The target was a RelE/ParE family toxin of a type II toxin-antitoxin system from a Chloroflexota bacterium, possibly a single domain of the protein. Its binding site lay across a group of strands, together with nearby loops and the start of a helix.

Target sequence: MSYHVEVTPPARKEIETLPGYVRAQARQLIGDLRLDPKPPRAVKLRDKPDIYRIWLATRWRIAYKVDEEAKQVLILRVRLKERIDY

Starting nanobody: QVQLQESGGGLVQPGGSLRLSCAASGSTSGIDAEGWYRQPPGKQREWVATILSNGKISYADSVKGRFAISRDNAKNTVYLQMNDLKPEDTAVYYCNAVKDLGESWGQGTQVTVSS

Co-folded model of the target and the binder:
């Protein structure tokens, strides 16, 4: 069973501004979330229920919401790790 | 920080129509996505429709062609027009909003499709 994955407008803008090799990796990682939204390297955010982060090309993070009941993933932000406010 | 209030639910015969409303208040600027979900009796919540802040709309397969989501930015209100209703559409319908890394839910409105 696969998840419905949507990319929010802020995340889409952030993906478009990534260096090309990082952008390609981001797209592949987001596609993989359709099958497994909680891979071993995903980390649940401490004070935000159902929000996860996953590292991307060392210096970037993808923050996303998983709704297990609805089988939905929503990509929220893609930013340098120093810029994600947890 | 965002408060959501659903309205427009009720009892309707099969084939009928209803329009649900979700009024947002509080810190509503910068909402990234809004959507409708439903929980049928005795079942898990399921996704129905999403509208992104850029206007992109998505629907679950079970409602495509029958339901339409829309947004009135002046009223901070999202609508779900439900046509050709079926008994399977009976559920509590919830609206949801996502802003930054935060999420808000409404209290729900009951829709019952029965003869």
């Amino acid at each position: 069973m696969s998840y419905h994955v949507e990319v929010t407008p802020p995340a889409r803008k952030e993906i478009e501004t990534l260096p090309g090799y990082v952008r390609a990796q981001a797209r592949q990682l987001i596609g993989d979330l359709r099958l497994d939204p909680k891979p071993p390297r995903a980390v649940k955010l401490r004070d935000k229920p159902d929000i996860y982060r996953i590292w991307l090309a060392t210096r970037w993070r993808i923050a996303y919401k998983v709704d297990e009941e609805a089988k939905q993933v929503l990509i929220l932000r893609v930013r340098l790790k120093e810029r994600i406010d947890y | 920080q965002v408060q959501l209030q659903e309205s427009g639910g009720g009892l309707v015969q099969p084939g009928g129509s209803l329009r649900l409303s979700c009024a947002a208040s509080g810190s509503t600027s910068g909402i990234d996505a809004e959507g409708w979900y439903r929980q049928p009796p005795g079942k898990q919540r399921e996704w129905v429709a999403t509208i992104l802040s850029n206007g992109k709309i998505s629907y679950a397969d079970s409602v495509k062609g029958r339901f339409a989501i829309s947004r009135d930015n002046a009223k901070n209100t999202v609508y779900l027009q439900m046509n050709d209703l079926k008994p399977e559409d009976t559920a509590v319908y919830y609206c949801n909003a996502v802003k930054d890394l935060g999420e808000s839910w409404g209290q729900g409105t009951q829709v019952t499709v029965s003869s």

Nanobody residues are numbered sequentially along the chain, not by an antibody convention. Every structure here, and every gain, loss or tie, was estimated by computation rather than measured.

At the start, the nanobody's CDR1 and CDR2 lay against the target's Glu6, Thr8, Pro9 and Pro10, while CDR3 reached Lys48, Lys65, Leu74 and Leu76. The framework took part too: Arg45 formed salt bridges with the target's Asp67 and Glu69, Tyr37 hydrogen-bonded to its Gln72, and Trp47 rested against its His4. Each round mutated the reference, meaning the best design so far, and was compared with it.

## Round 1: position 56

Lys56→Arg was expected to make a much weaker binder. In CDR2, the lysine had formed a salt bridge with the target's Glu6, but the variant could not be placed reliably on the target. Arginine kept the charge, so its bulkier, flatter tip may have fitted poorly among the neighbors it had here.

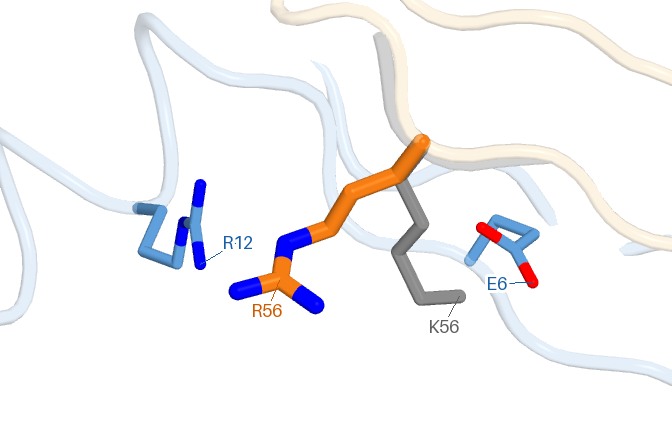
Lys56→Arg laid onto the earlier pose near Glu6 and Arg12, with the old side chain gray, the new one orange and target residues blue. In every panel, a dashed line is a polar contact in that particular model; some don't hold up in repeat predictions, and the text doesn't count them.

## Round 2: positions 52, 98, 100 and 101

Leu52→Val + Val98→Leu + Asp100→Asn + Leu101→Asn was far inferior by the score. Leu52 had leaned on the target's Pro9, Val98 on its Leu74, and Leu101 on its Lys48 and Leu76, while Asp100 only grazed Leu76 and Arg77. No dependable binding mode emerged. Disturbed hydrophobic packing was a plausible cause, though no single mutation could be blamed.

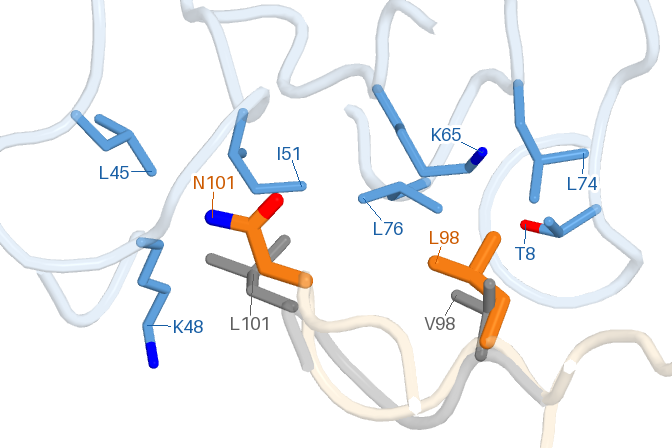
Leu101→Asn and Val98→Leu overlaid on the earlier pose, near the target's Lys48, Leu74 and Leu76.

## Round 3: position 32

Asp32→Gly gave what was expected to be a weaker binder. This CDR1 aspartate had sat against the target's Thr8 and Pro10, and without it the docking became uncertain. Glycine removes the side chain and loosens the backbone, either of which might have mattered.

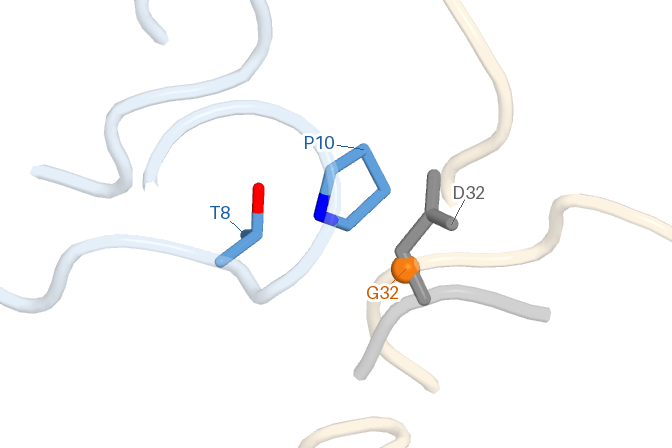
Asp32→Gly beside the target's Thr8 and Pro10.

## Round 4: positions 50, 56, 98 and 100

With Thr50→Ser + Lys56→His + Val98→Leu + Asp100→Gln, the design was much inferior by the score, and its placement was unresolved. Thr50 and Asp100 had made only glancing contact. Mostly uncharged histidine would replace Lys56 poorly opposite the target's Glu6, and a larger residue at 98 might crowd its Leu74, but these effects were not separated.

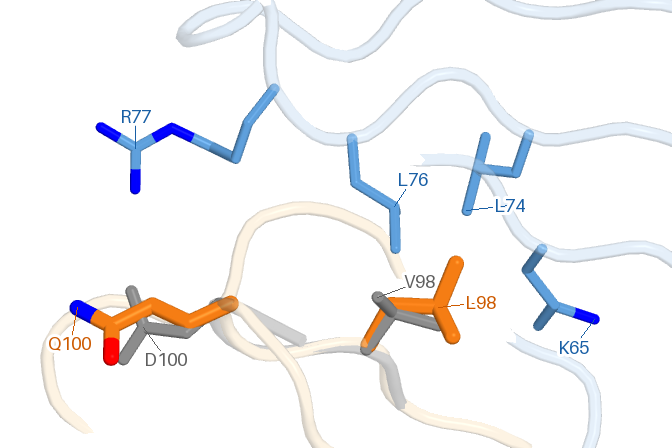
Val98→Leu and Asp100→Gln on the earlier pose, with the target's Lys65, Leu74, Leu76 and Arg77.

## Round 5: position 102

Gly102→Asn was expected to produce a much stronger binder, and it became the reference. The CDR3 glycine had made no lasting contact, whereas asparagine hydrogen-bonded to Lys48 in a target loop. The nanobody's Tyr37 also gained a hydrogen bond to the target's Lys65. An amide oxygen is a good acceptor for lysine, and this added anchor probably helped settle CDR3.

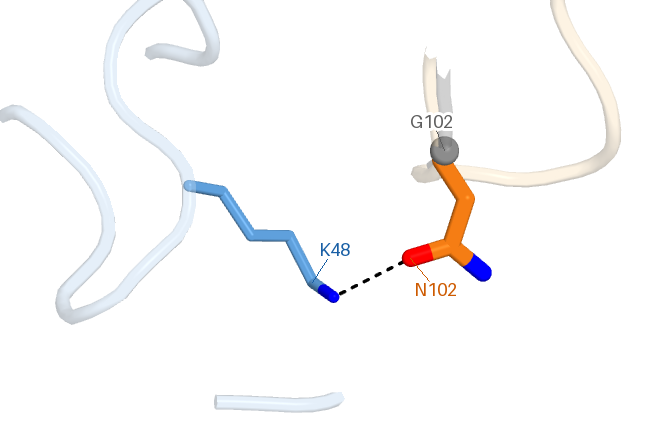
Gly102→Asn next to the target's Lys48.

## Round 6: position 52

Leu52→Phe proved far inferior by the score. Leucine had covered the target's Pro9, and with phenylalanine no trustworthy complex was obtained. Aromatic rings often stack well on proline, so the difficulty may have been accommodating the ring within CDR2 as it then stood.

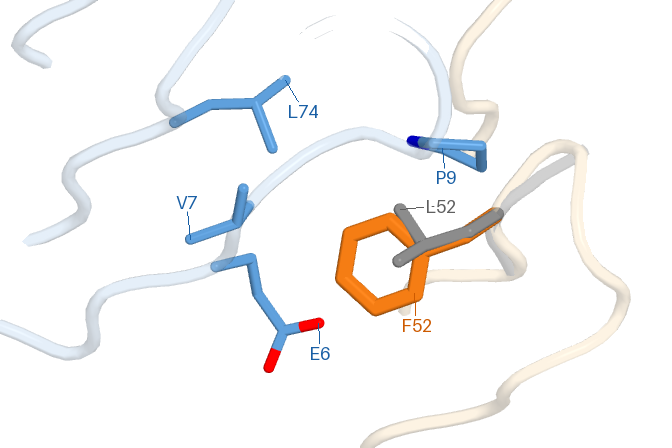
Leu52→Phe superimposed on the earlier pose, among the target's Glu6, Val7, Pro9 and Leu74.

## Round 7: position 58

After Ser58→Thr, the nanobody was expected to be a far weaker binder. Serine had hydrogen-bonded to the target's Glu6, but the pose shifted and threonine found no stable partner. The hydrogen bonds from the nanobody's Tyr37 to Lys65 and from its Thr50 to Gln72 also disappeared. The hydroxyl was still there, so the added methyl group may have been awkward in this setting.

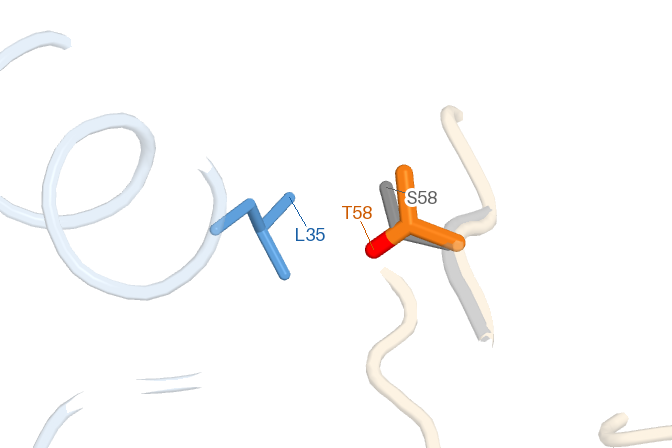
Ser58→Thr with the old binder laid onto the new pose and the target's Leu35 drawn.

## Round 8: position 54

Asn54→Ile left the design greatly inferior by the score. The CDR2 asparagine had touched the target's Pro9, and the variant had no well-defined position on the target. A branched hydrophobic residue may have suited this loop less well than a small polar one.

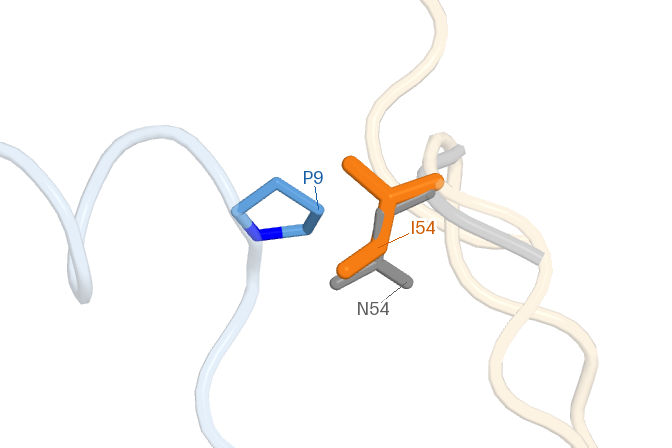
Asn54→Ile placed on the earlier pose beside the target's Pro9.

## Round 9: positions 33, 53, 56 and 100

Ala33→Ile + Ser53→Gly + Lys56→Arg + Asp100→Tyr was expected to be a much weaker binder, with no reliable docking. Ala33 and Ser53 had only brushed the target's Leu74 and Pro9, respectively. In the current reference, however, Asp100 formed salt bridges with the target's Arg77 and Arg79, which tyrosine could not preserve. That loss may have contributed, as may the change to the Lys56 pairing with Glu6.

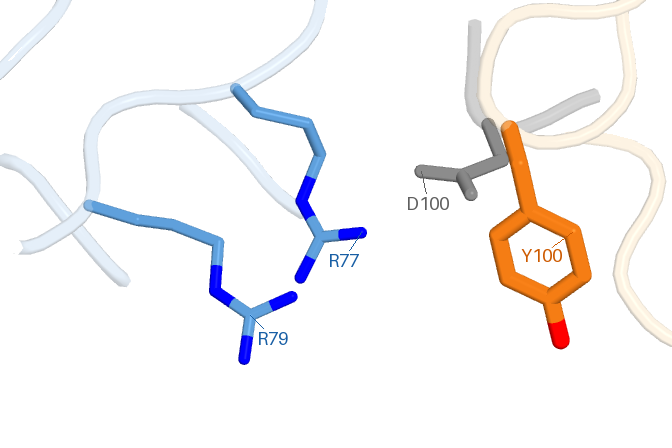
Asp100→Tyr with the target's Arg77 and Arg79.

## Round 10: position 102

By the score, Asn102→Leu was far inferior, and the complex became uncertain. Leucine is close to asparagine in size but cannot accept a hydrogen bond from the target's Lys48. Together with round 5, this suggested that the polar group mattered more than simply filling the space.

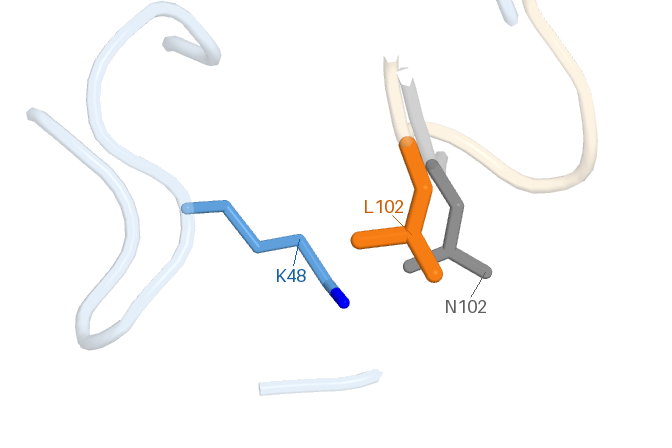
Asn102→Leu overlaid on the earlier pose near the target's Lys48.

## Round 11: positions 32, 52, 54 and 100

Asp32→Glu + Leu52→Ile + Asn54→Lys + Asp100→Asn yielded what was expected to be a far weaker binder. The first three mutations reshaped the surface facing the target's Thr8, Pro9 and Pro10, and the fourth removed the charge paired with its Arg77 and Arg79. No convincing arrangement was found, and the individual effects remained unknown.

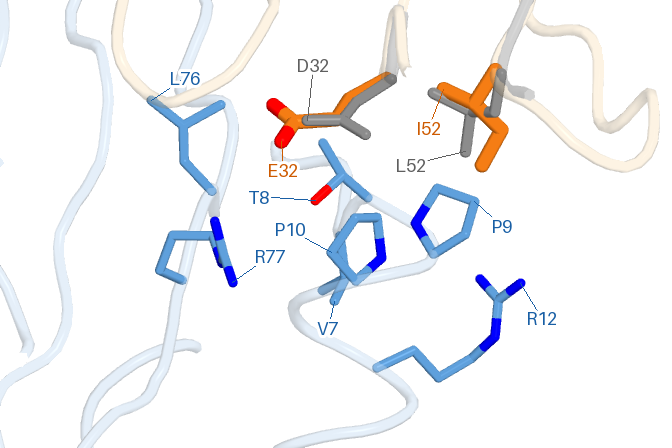
Asp32→Glu and Leu52→Ile around the target's Thr8, Pro9 and Pro10.

## Round 12: positions 53, 58, 100 and 102

Ser53→His + Ser58→Leu + Asp100→Asn + Asn102→Asp came out much inferior by the score and could not be docked with confidence. Ser53 had been peripheral, but the others had made polar links to the target: Ser58 to Glu6, Asp100 to Arg77 and Arg79, and Asn102 to Lys48. Aspartate at 102 could in principle pair with lysine, but any benefit was hidden among the other changes.

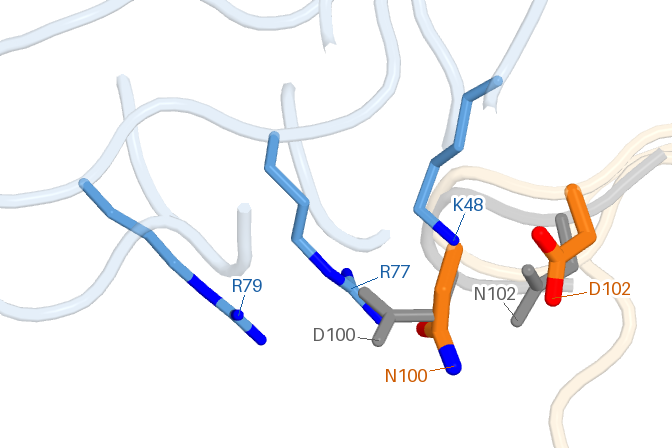
Asp100→Asn and Asn102→Asp on the earlier pose, with the target's Lys48, Arg77 and Arg79.

## Round 13: positions 50, 52, 58 and 101

The combination Thr50→Ser + Leu52→Phe + Ser58→Asn + Leu101→Ile was expected to be a much weaker binder. Thr50 and Ser58 had hydrogen-bonded to the target's Gln72 and Glu6, while the leucines lay against its Pro9, Lys48 and Leu76. The variant's placement was doubtful. Leu52→Phe had already been costly in this reference and might have been enough to explain the result.

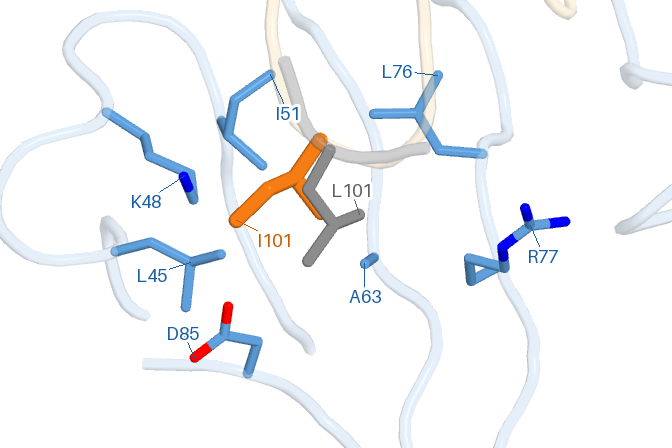
Leu101→Ile laid onto the earlier pose, near the target's Leu45, Lys48, Ile51 and Leu76.

## Round 14: position 103

Glu103→Gln was superior by the score and was carried forward. The CDR3 glutamate had formed a salt bridge with the target's Lys65, but it also sat close to the target's negatively charged Asp50. Glutamine stayed against Lys65 and hydrogen-bonded to it, as the nanobody's Asn96 now did too. Relieving the repulsion apparently outweighed giving up the salt bridge.

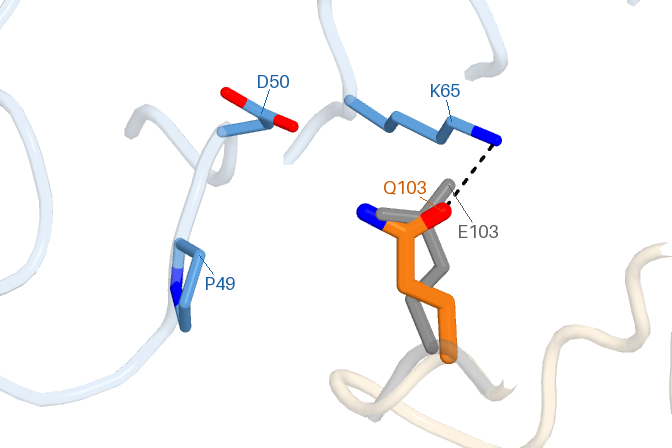
Glu103→Gln with the target's Pro49, Asp50 and Lys65.

## Round 15: position 101

Leu101→Ile was about level by the score, so the reference kept leucine. Isoleucine retained the packing against the target's Lys48 and Leu76, though not leucine's contact with Arg77. This patch seemed to accept either shape of aliphatic side chain.

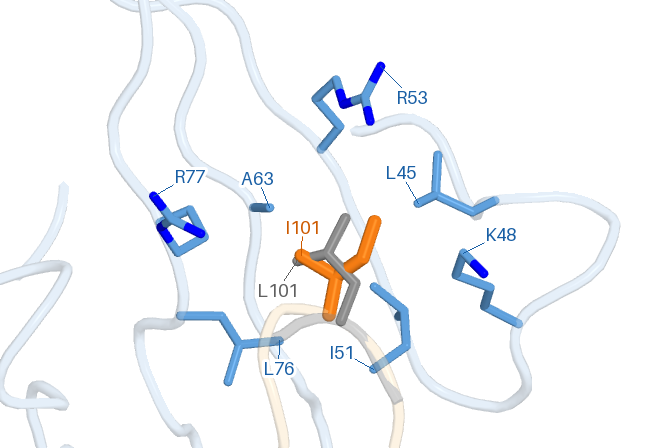
Leu101→Ile near the target's Lys48, Leu76 and Arg77.

## Round 16: positions 52, 54, 56 and 58

Leu52→Phe + Asn54→Asp + Lys56→Arg + Ser58→Thr was expected to give a stronger binder and became the reference. Where leucine had met only the target's Pro9, phenylalanine also reached Glu6, Thr8 and Leu74. Asp54 remained on Pro9. Position 56 traded its Glu6 salt bridge for a hydrogen bond to the backbone of Val7, despite lying near the like-charged Arg12. Thr58 kept the hydrogen bond to Glu6 and packed against it, while the nanobody's Thr50 lost its contacts with that residue. Framework Arg45 gained a backbone-to-backbone hydrogen bond with the target's Ala70.

The mutations at 52, 56 and 58 had each been harmful alone in earlier references. They may have accommodated one another here, or depended on Asp54 or Gln103, so none could take individual credit.

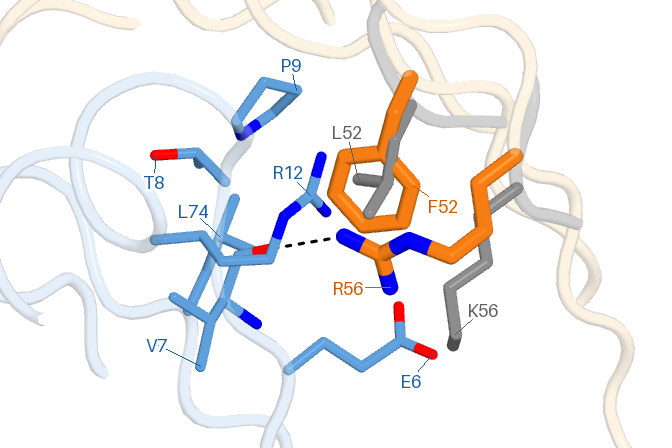
Leu52→Phe and Lys56→Arg with the target's Glu6, Val7, Thr8, Pro9, Arg12 and Leu74.

## The resulting design

The round 16 design was the best overall, with a confidently modelled interface, and was expected to be a much stronger binder than the start. It carried Leu52→Phe + Asn54→Asp + Lys56→Arg + Ser58→Thr + Gly102→Asn + Glu103→Gln.

Final nanobody: QVQLQESGGGLVQPGGSLRLSCAASGSTSGIDAEGWYRQPPGKQREWVATIFSDGRITYADSVKGRFAISRDNAKNTVYLQMNDLKPEDTAVYYCNAVKDLNQSWGQGTQVTVSS

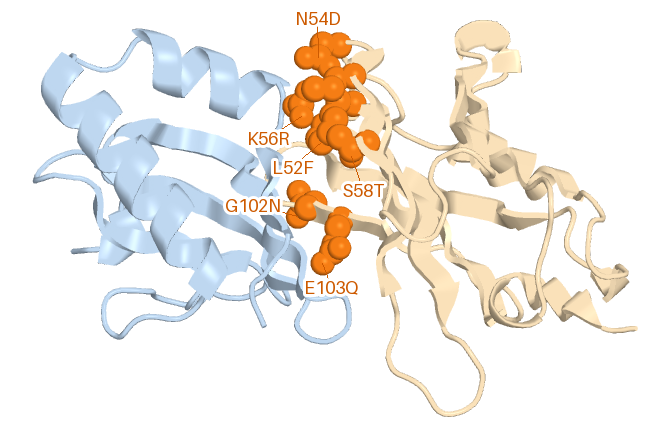
The whole final complex, with the target pale blue, the nanobody pale orange and the side chains that differ from the start as orange spheres.

## What the predictions favored

In CDR3, the predictions favored neutral amides facing the target's lysines: Asn102 for Lys48 and Gln103 for Lys65. Aliphatic residues covered the target's leucines, with Val98 on Leu74 and either leucine or isoleucine at 101 on Leu76. Asp100 complemented Arg77 and Arg79, although its replacement was never tested alone.

At the target's Glu6 to Pro10 stretch, the preferred arrangement kept Asp32 and combined a broad ring at 52, a small polar residue at 54, a long basic donor at 56 and a hydroxyl at 58. Framework Tyr37, Arg45 and Trp47 were never varied and supplied contacts with the target's Lys65 and Gln72, its acidic Asp67 and Glu69, and its His4, respectively.

The predictions argued against glycine at 32, isoleucine at 54, leucine at 102, and a negative charge at 103 beside the target's Asp50. They also disfavored making the CDR2 mutations at 52, 56 and 58 singly, since these paid off only as part of a set.